Biochemist: The target is the phage XkdN-like protein from Clostridium.

Target sequence: MGRLYDIAGRLDNSKPEVKIDEEHIFKINTSKAVGLKIDDIHKDDKLGDFEKIDTVIKVALGPEAFDYIESLDLTIPNYTTIINTIMAALGDTSLEEVEEAAKDQNKKK

Starting minibinder sequence: NGMSLSEWANDVLLMWRLFAFYVEIKAEVPDVSFRLFYQAFRQVADKYADVMSEEEALEYLMDNKDLMLRLSREEVRREKRRRGLPQ

Predicted structure:
């Protein structure tokens, strides 16, 4: 009988979540497949910049979450917070680290 | 908010491209955090800011992945030394 390496307890399959409000908590898809789709979206010359951003949100949060977020008609700062949360989850890092990087990126202008 | 919507969109898209590249680098440098990866990117982007855009710097590093791996490993080593951790 071959050796069994049981790694089930070592795999963390839980998805991070973003809580938009008390009634809307959505899972964030952090898989490798999402990273590949982001690259495909960036390369799609038929999409304007805002369409690319919206499409990434749909892929990472799913269409139900996207539709709800769109219904809120959020301000740019609030919409940016959702975007940065997705990045933090995909990079397995804190929202604060992403926000710091985004601030540094902005200062270069 | 202080910047145009076009500038905001460009920054968001650059950050998403950086994240996609970070995931690729992390597969080969498991101890790199996004912060350390970003510092490695900034090292190149800031050094060459007079001759290339940030987008061009990112494209250069994507085409020269061995350099980005080296810089990322250097940032990890620097961080471990600062914290007193094994290399």

Structural biologist: The target–binder structures are models, and the binding outcomes are predicted from them rather than measured.

Biochemist: The first round makes the binder substitution F19→V. What happens?

Structural biologist: F19, in helix 1, rests against the target's G91. Predicted affinity increases sharply, making this variant the baseline. Valine meets target M87 and L90 instead, suggesting that a compact nonpolar side chain fits this hydrophobic patch better. Elsewhere, binder Y38, R42 and E54 lose hydrogen bonds to target Q105, while Y38 gains one to target D104.

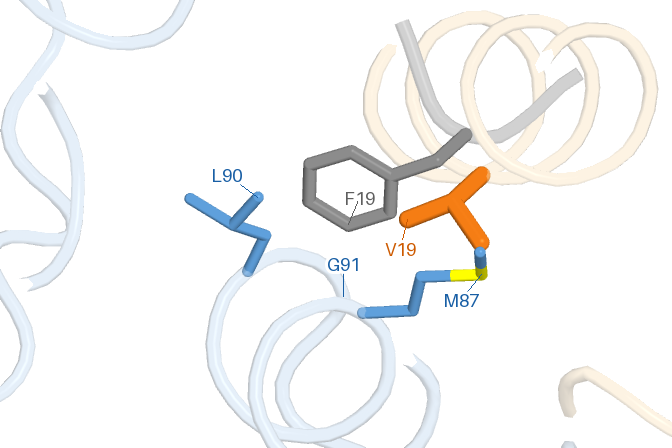
Binder F19→V, with the old side chain gray, the new one orange, and target M87, L90 and G91 blue. The close-ups each come from a single predicted structure, whose polar contacts are dashed; the discussion ignores those that don't recur across predictions.

Biochemist: What about A9→I, earlier in the same helix?

Structural biologist: The alanine touches target D49 and F50. Computed binding goes down, so A9 stays. Isoleucine also reaches target I53, but binder L13 loses that contact, and binder L5 loses target I76. The extra bulk may displace its neighbours.

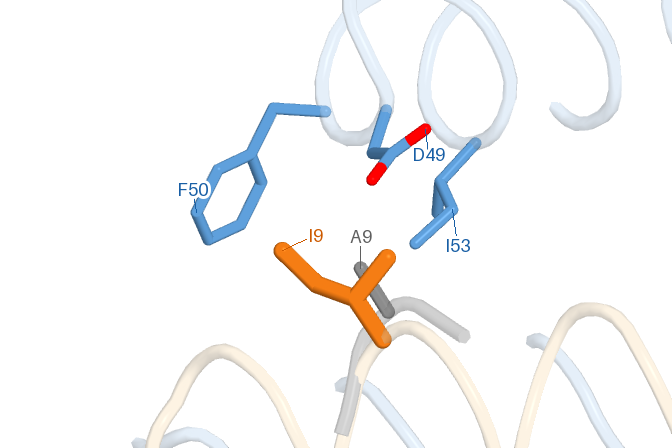
Binder A9→I beside target D49, F50 and I53.

Biochemist: How does V19→E fare?

Structural biologist: V19 lies against target M87 and L90. The result is a large predicted loss, and valine remains. Glutamate keeps M87 and hydrogen-bonds to target T93, but gives up L90. That bond probably cannot repay the cost of putting a charge among hydrophobic side chains.

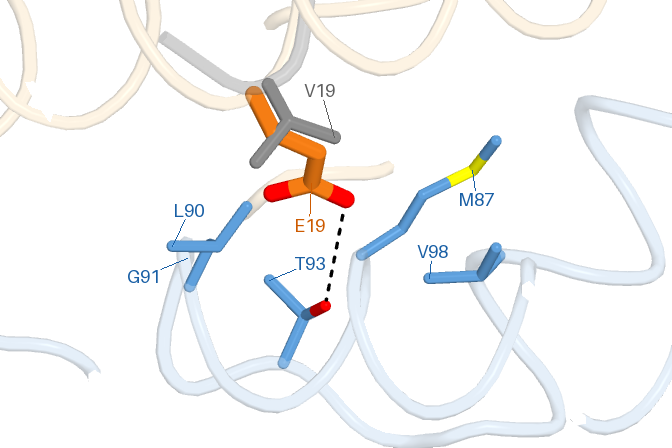
Binder V19→E with target M87, L90 and T93.

Biochemist: And W16→L, about a helical turn away?

Structural biologist: The tryptophan contacts target V56, I83 and M87. This substitution is predicted to boost binding and joins the baseline. Leucine retains V56 and M87 while letting go of I83. It may settle into this nonpolar surface more easily than a broad, rigid ring does.

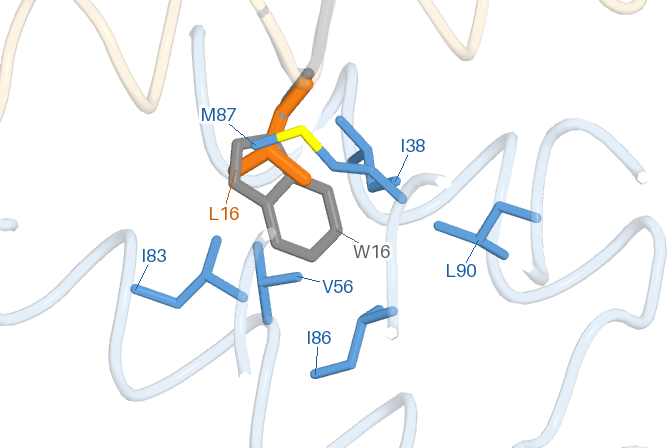
Binder W16→L among target residues including V56, I83 and M87.

Biochemist: What does L16→V do there?

Structural biologist: Leucine's partners are target V56 and M87. Predicted affinity decreases, so the baseline keeps L16. Valine touches target I38 and M87 but misses V56. Being a carbon shorter, it probably leaves the site underfilled.

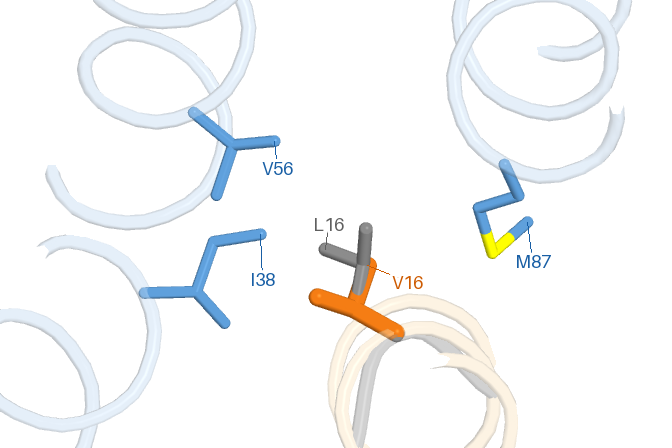
Binder L16→V with target I38, V56 and M87.

Biochemist: Back at binder position 9, what comes of A9→V?

Structural biologist: In this baseline, alanine touches only target F50. Computed binding holds about level, and A9 is retained. Valine adds target D49 and I53 without evident benefit. The site seems to have room for valine, though less comfortably for isoleucine.

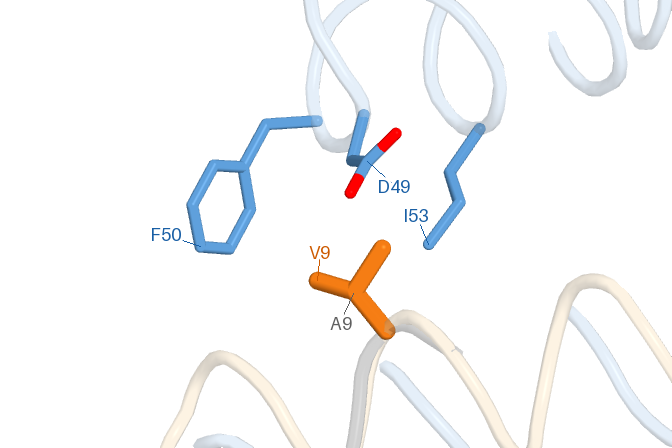
Binder A9→V near target D49, F50 and I53.

Biochemist: The next round is D11→Y. How does it compare?

Structural biologist: D11, in helix 1, contacts target Q105 and forms a salt bridge with target K109. The change is predicted to diminish binding and is dropped. Tyrosine lies against target A102 and Q105, but the salt bridge is gone. A bulky ring may be a poor exchange for a small polar group here.

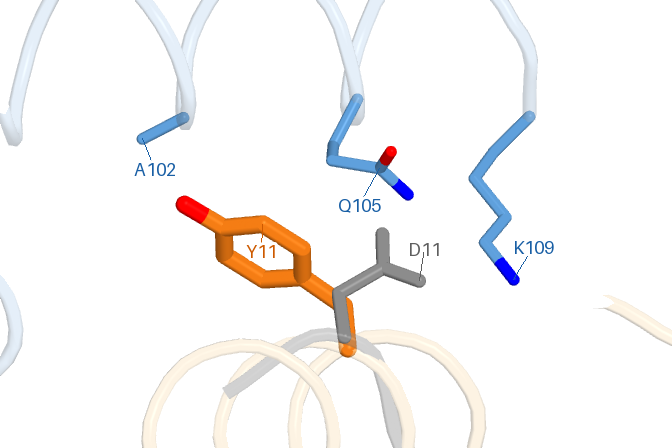
Binder D11→Y with target A102, Q105 and K109.

Biochemist: What about swapping isomers, with L16→I?

Structural biologist: L16 still sits against target V56 and M87. Predicted affinity is essentially unchanged, and leucine stays. Isoleucine keeps both partners and adds target I38, so an aliphatic chain of this size appears to serve with either branching pattern.

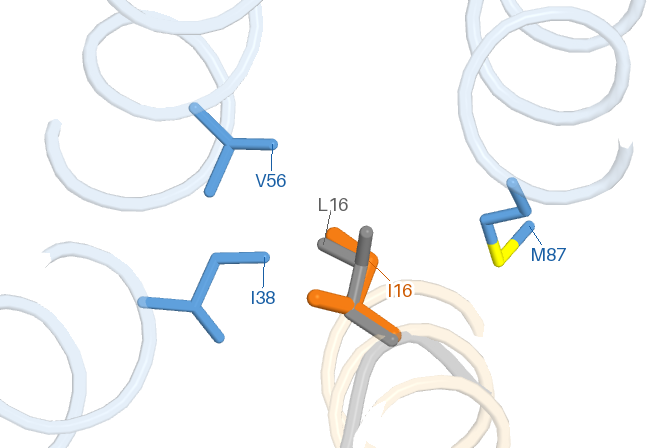
Binder L16→I beside target I38, V56 and M87.

Biochemist: And N10→H?

Structural biologist: N10, also in helix 1, only grazes target D49. There is no clear predicted gain or loss, so the baseline stands. Histidine's contact with D49 is just as marginal, which probably explains the indifference.

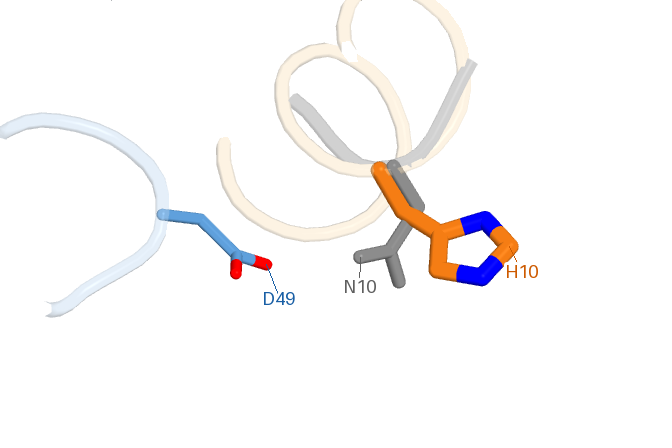
Binder N10→H near target D49.

Biochemist: Over in the binder's helix 2, what does F34→A do?

Structural biologist: The ring spans target T93, E97, V98 and A101, and the residue's backbone hydrogen-bonds to E97. Computed binding goes down, and F34 is kept. Alanine holds on to T93 alone. A methyl group apparently cannot cover the surface that the ring buries.

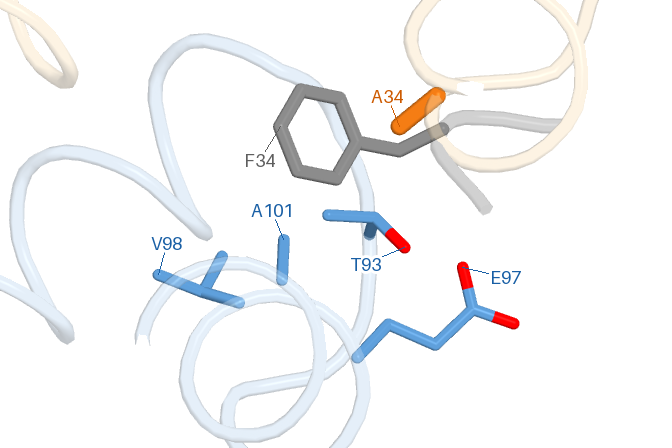
Binder F34→A with target T93, E97, V98 and A101.

Biochemist: How does A20→L, in helix 1, turn out?

Structural biologist: A20 has no consistent contact with the target. The substitution brings a predicted gain and enters the baseline. Leucine reaches target I38, plausibly extending the hydrophobic patch formed by binder L16 and V19. Binder M15 also picks up target A102, and binder D11 gains a backbone hydrogen bond to target Q105.

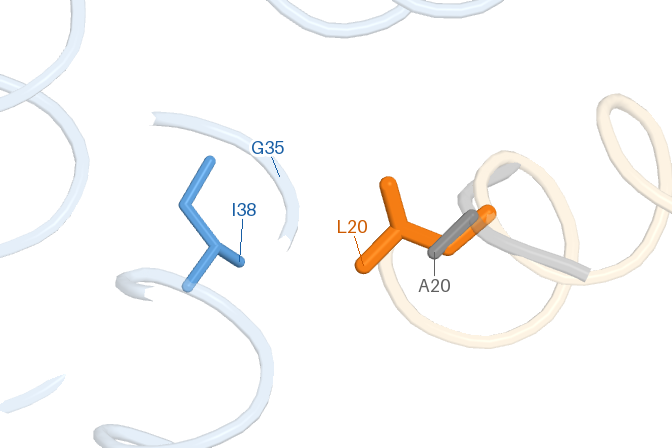
Binder A20→L beside target G35 and I38.

Biochemist: What happens with N10→R?

Structural biologist: The asparagine makes only glancing contact with target D49. Predicted affinity hardly moves, and N10 remains. Although arginine's charge complements D49, it too merely brushes that residue, so it probably contributes little.

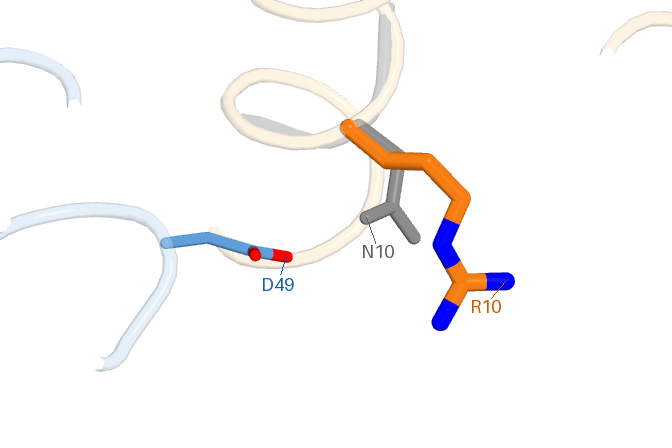
Binder N10→R with target D49.

Biochemist: And L16→Y?

Structural biologist: Leucine now contacts target I38, V56 and M87. Computed binding goes down steeply, so L16 stays. Tyrosine keeps V56 and M87, loses I38, and reaches target I83 and L90. As with tryptophan, the ring may fit awkwardly, and burying a hydroxyl among nonpolar residues could add to the cost.

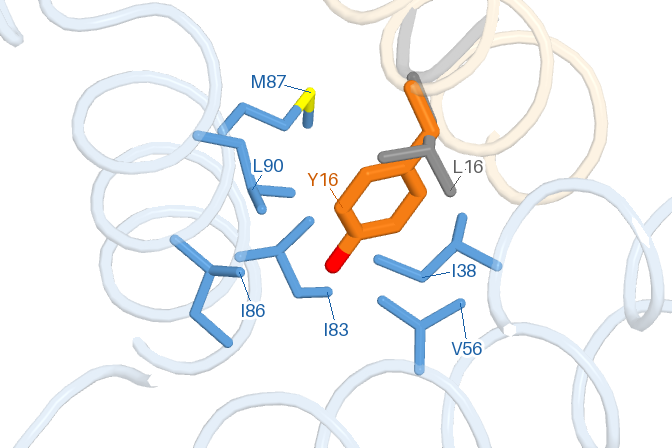
Binder L16→Y among target I38, V56, I83, M87 and L90.

Biochemist: This round pairs D11→N with E54→D. What follows?

Structural biologist: Binder D11 touches target Q105, hydrogen-bonds to it through the backbone, and forms a salt bridge with target K109. Binder E54, in helix 3, just skims Q105. Predicted affinity increases, and both substitutions are carried forward.

N11 stays against Q105 and trades its earlier bonds for a hydrogen bond to target N106, while D54 hydrogen-bonds to Q105. Binder Y38 gains hydrogen bonds to target D104 and Q105, and binder L14 meets Q105 as binder M15 leaves it. A better matched polar network is a reasonable explanation, but neither substitution can be credited alone.

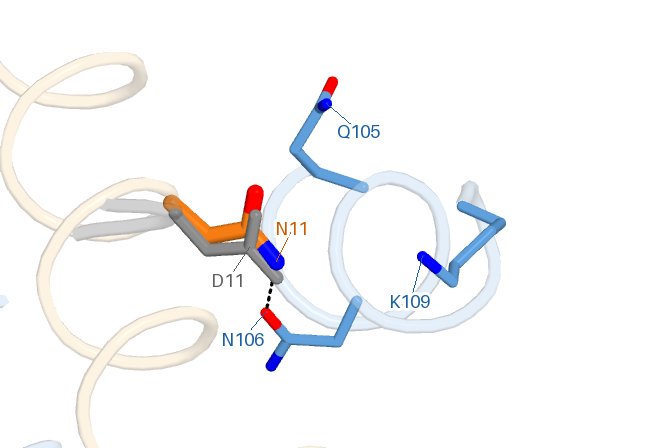
Binder D11→N with target Q105, N106 and K109.

Biochemist: What about M3→F, in the loop before the binder's first helix?

Structural biologist: Methionine leans on target N106. Computed binding stays about the same, and M3 is retained. Phenylalanine leaves N106 and only brushes target I76, suggesting that this loop contact matters little.

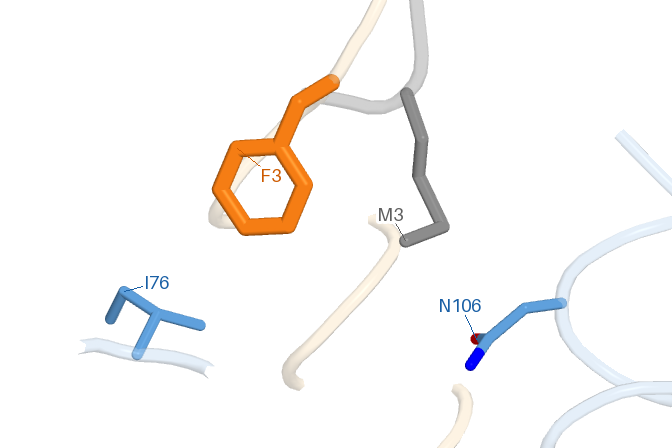
Binder M3→F with target I76 and N106.

Biochemist: How does E55→D compare?

Structural biologist: E55, in helix 3, scarcely reaches target H42. Predicted affinity is about level, leaving the baseline as it is. The shorter aspartate has no stable target contact, but there was probably little to lose.

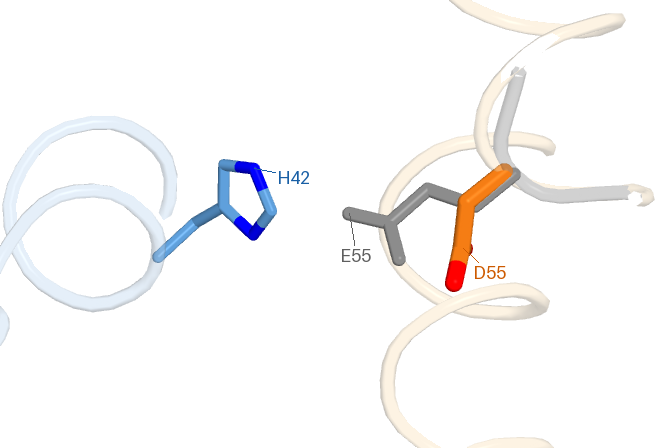
Binder E55→D and target H42.

Biochemist: What comes of V19→W?

Structural biologist: Valine nestles against target M87 and L90. Tryptophan is predicted to diminish binding greatly, so V19 stays. The ring touches target M87, T93, V98 and A101 and hydrogen-bonds to the M87 backbone. However, it loses L90, and binder N11 loses target Q105 and N106. Accommodating so much bulk may shift the helix and disturb contacts further along it.

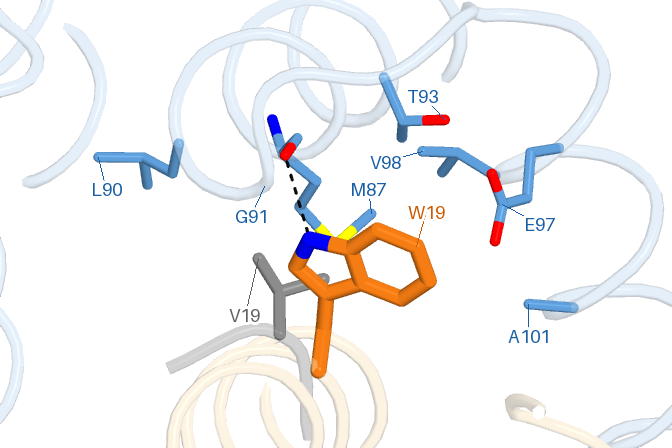
Binder V19→W among target M87, L90, T93, V98 and A101.

Biochemist: And L5→R, near the start of helix 1?

Structural biologist: L5 contacts target F50 and I76. Computed binding shows no real change, and leucine remains. Arginine keeps F50, perhaps through the nonpolar part of its chain, but loses I76. A new hydrogen bond between binder E55 and target H42 might offset that.

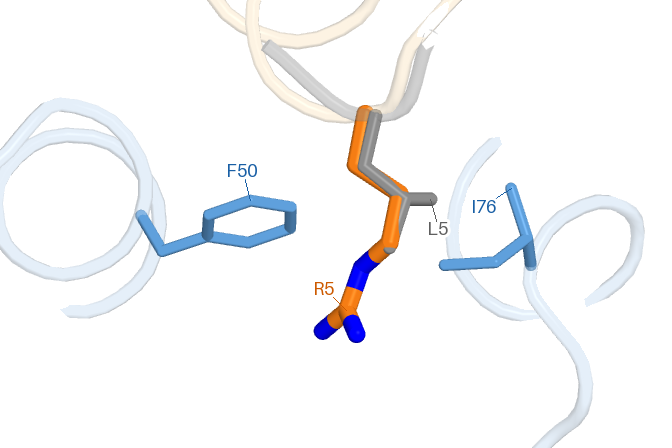
Binder L5→R beside target F50 and I76.

Biochemist: What does N10→K do?

Structural biologist: N10 again lies at the fringe of target D49. Predicted affinity stays much the same, so asparagine is kept. Lysine does form a salt bridge with D49, and the contacts alone don't explain why that brings no benefit. Competition from water may make such a peripheral pair worth little.

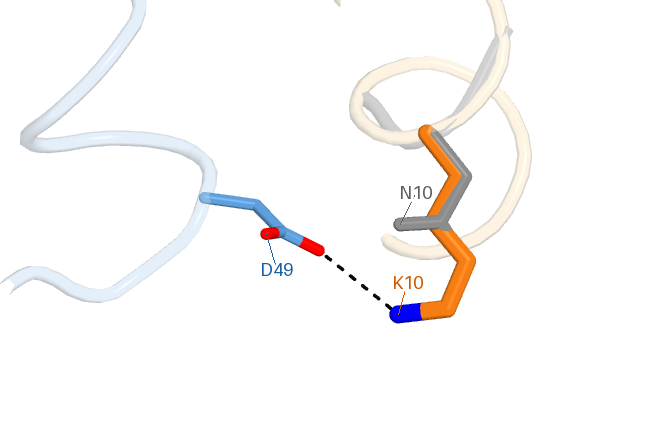
Binder N10→K near target D49.

Biochemist: Which design ranks highest overall?

Structural biologist: The one carrying D11→N, W16→L, F19→V, A20→L and E54→D. It shows a large predicted gain over the start, and its interface is modelled with confidence.

Its sequence is: NGMSLSEWANNVLLMLRLVLFYVEIKAEVPDVSFRLFYQAFRQVADKYADVMSDEEALEYLMDNKDLMLRLSREEVRREKRRRGLPQ

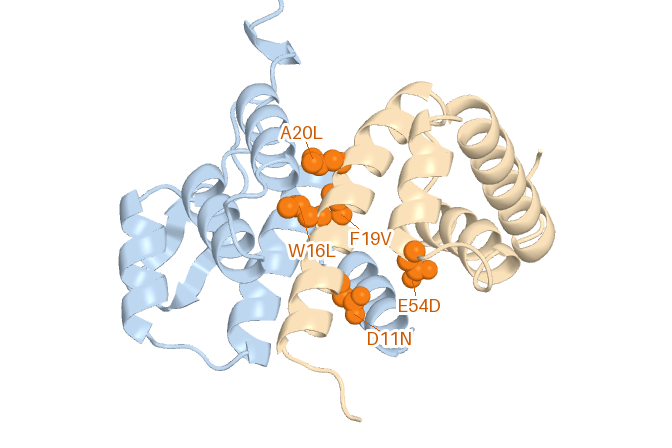
The whole final complex, with the target pale blue, the binder pale orange, and side chains that differ from the start as orange spheres.

Biochemist: So what does this target want from a binder?

Structural biologist: The predictions favor aliphatic side chains of the appropriate size on helix 1, facing target I38, V56, M87 and L90. That means leucine or isoleucine at binder position 16, compact valine at 19, and a longer reach, such as leucine's, at 20. On helix 2, they favor keeping the ring of F34 across target T93, E97, V98 and A101. Binder W8, V12 and L13 also cover the area around target I53, though no substitution tests their importance.

Around target D104, Q105 and N106, the models favor hydrogen-bonding partners, with binder N11 and D54 taken together, alongside Y38 and R42. The substitutions tried at binder positions 3, 5, 10 and 55 make little difference.

In the binder, the predictions argue against aromatic rings at 11, 16 or 19, glutamate at 19, isoleucine at 9, and shrinking 16 to valine or 34 to alanine. A side chain's fit appears to matter more than how many target residues it touches.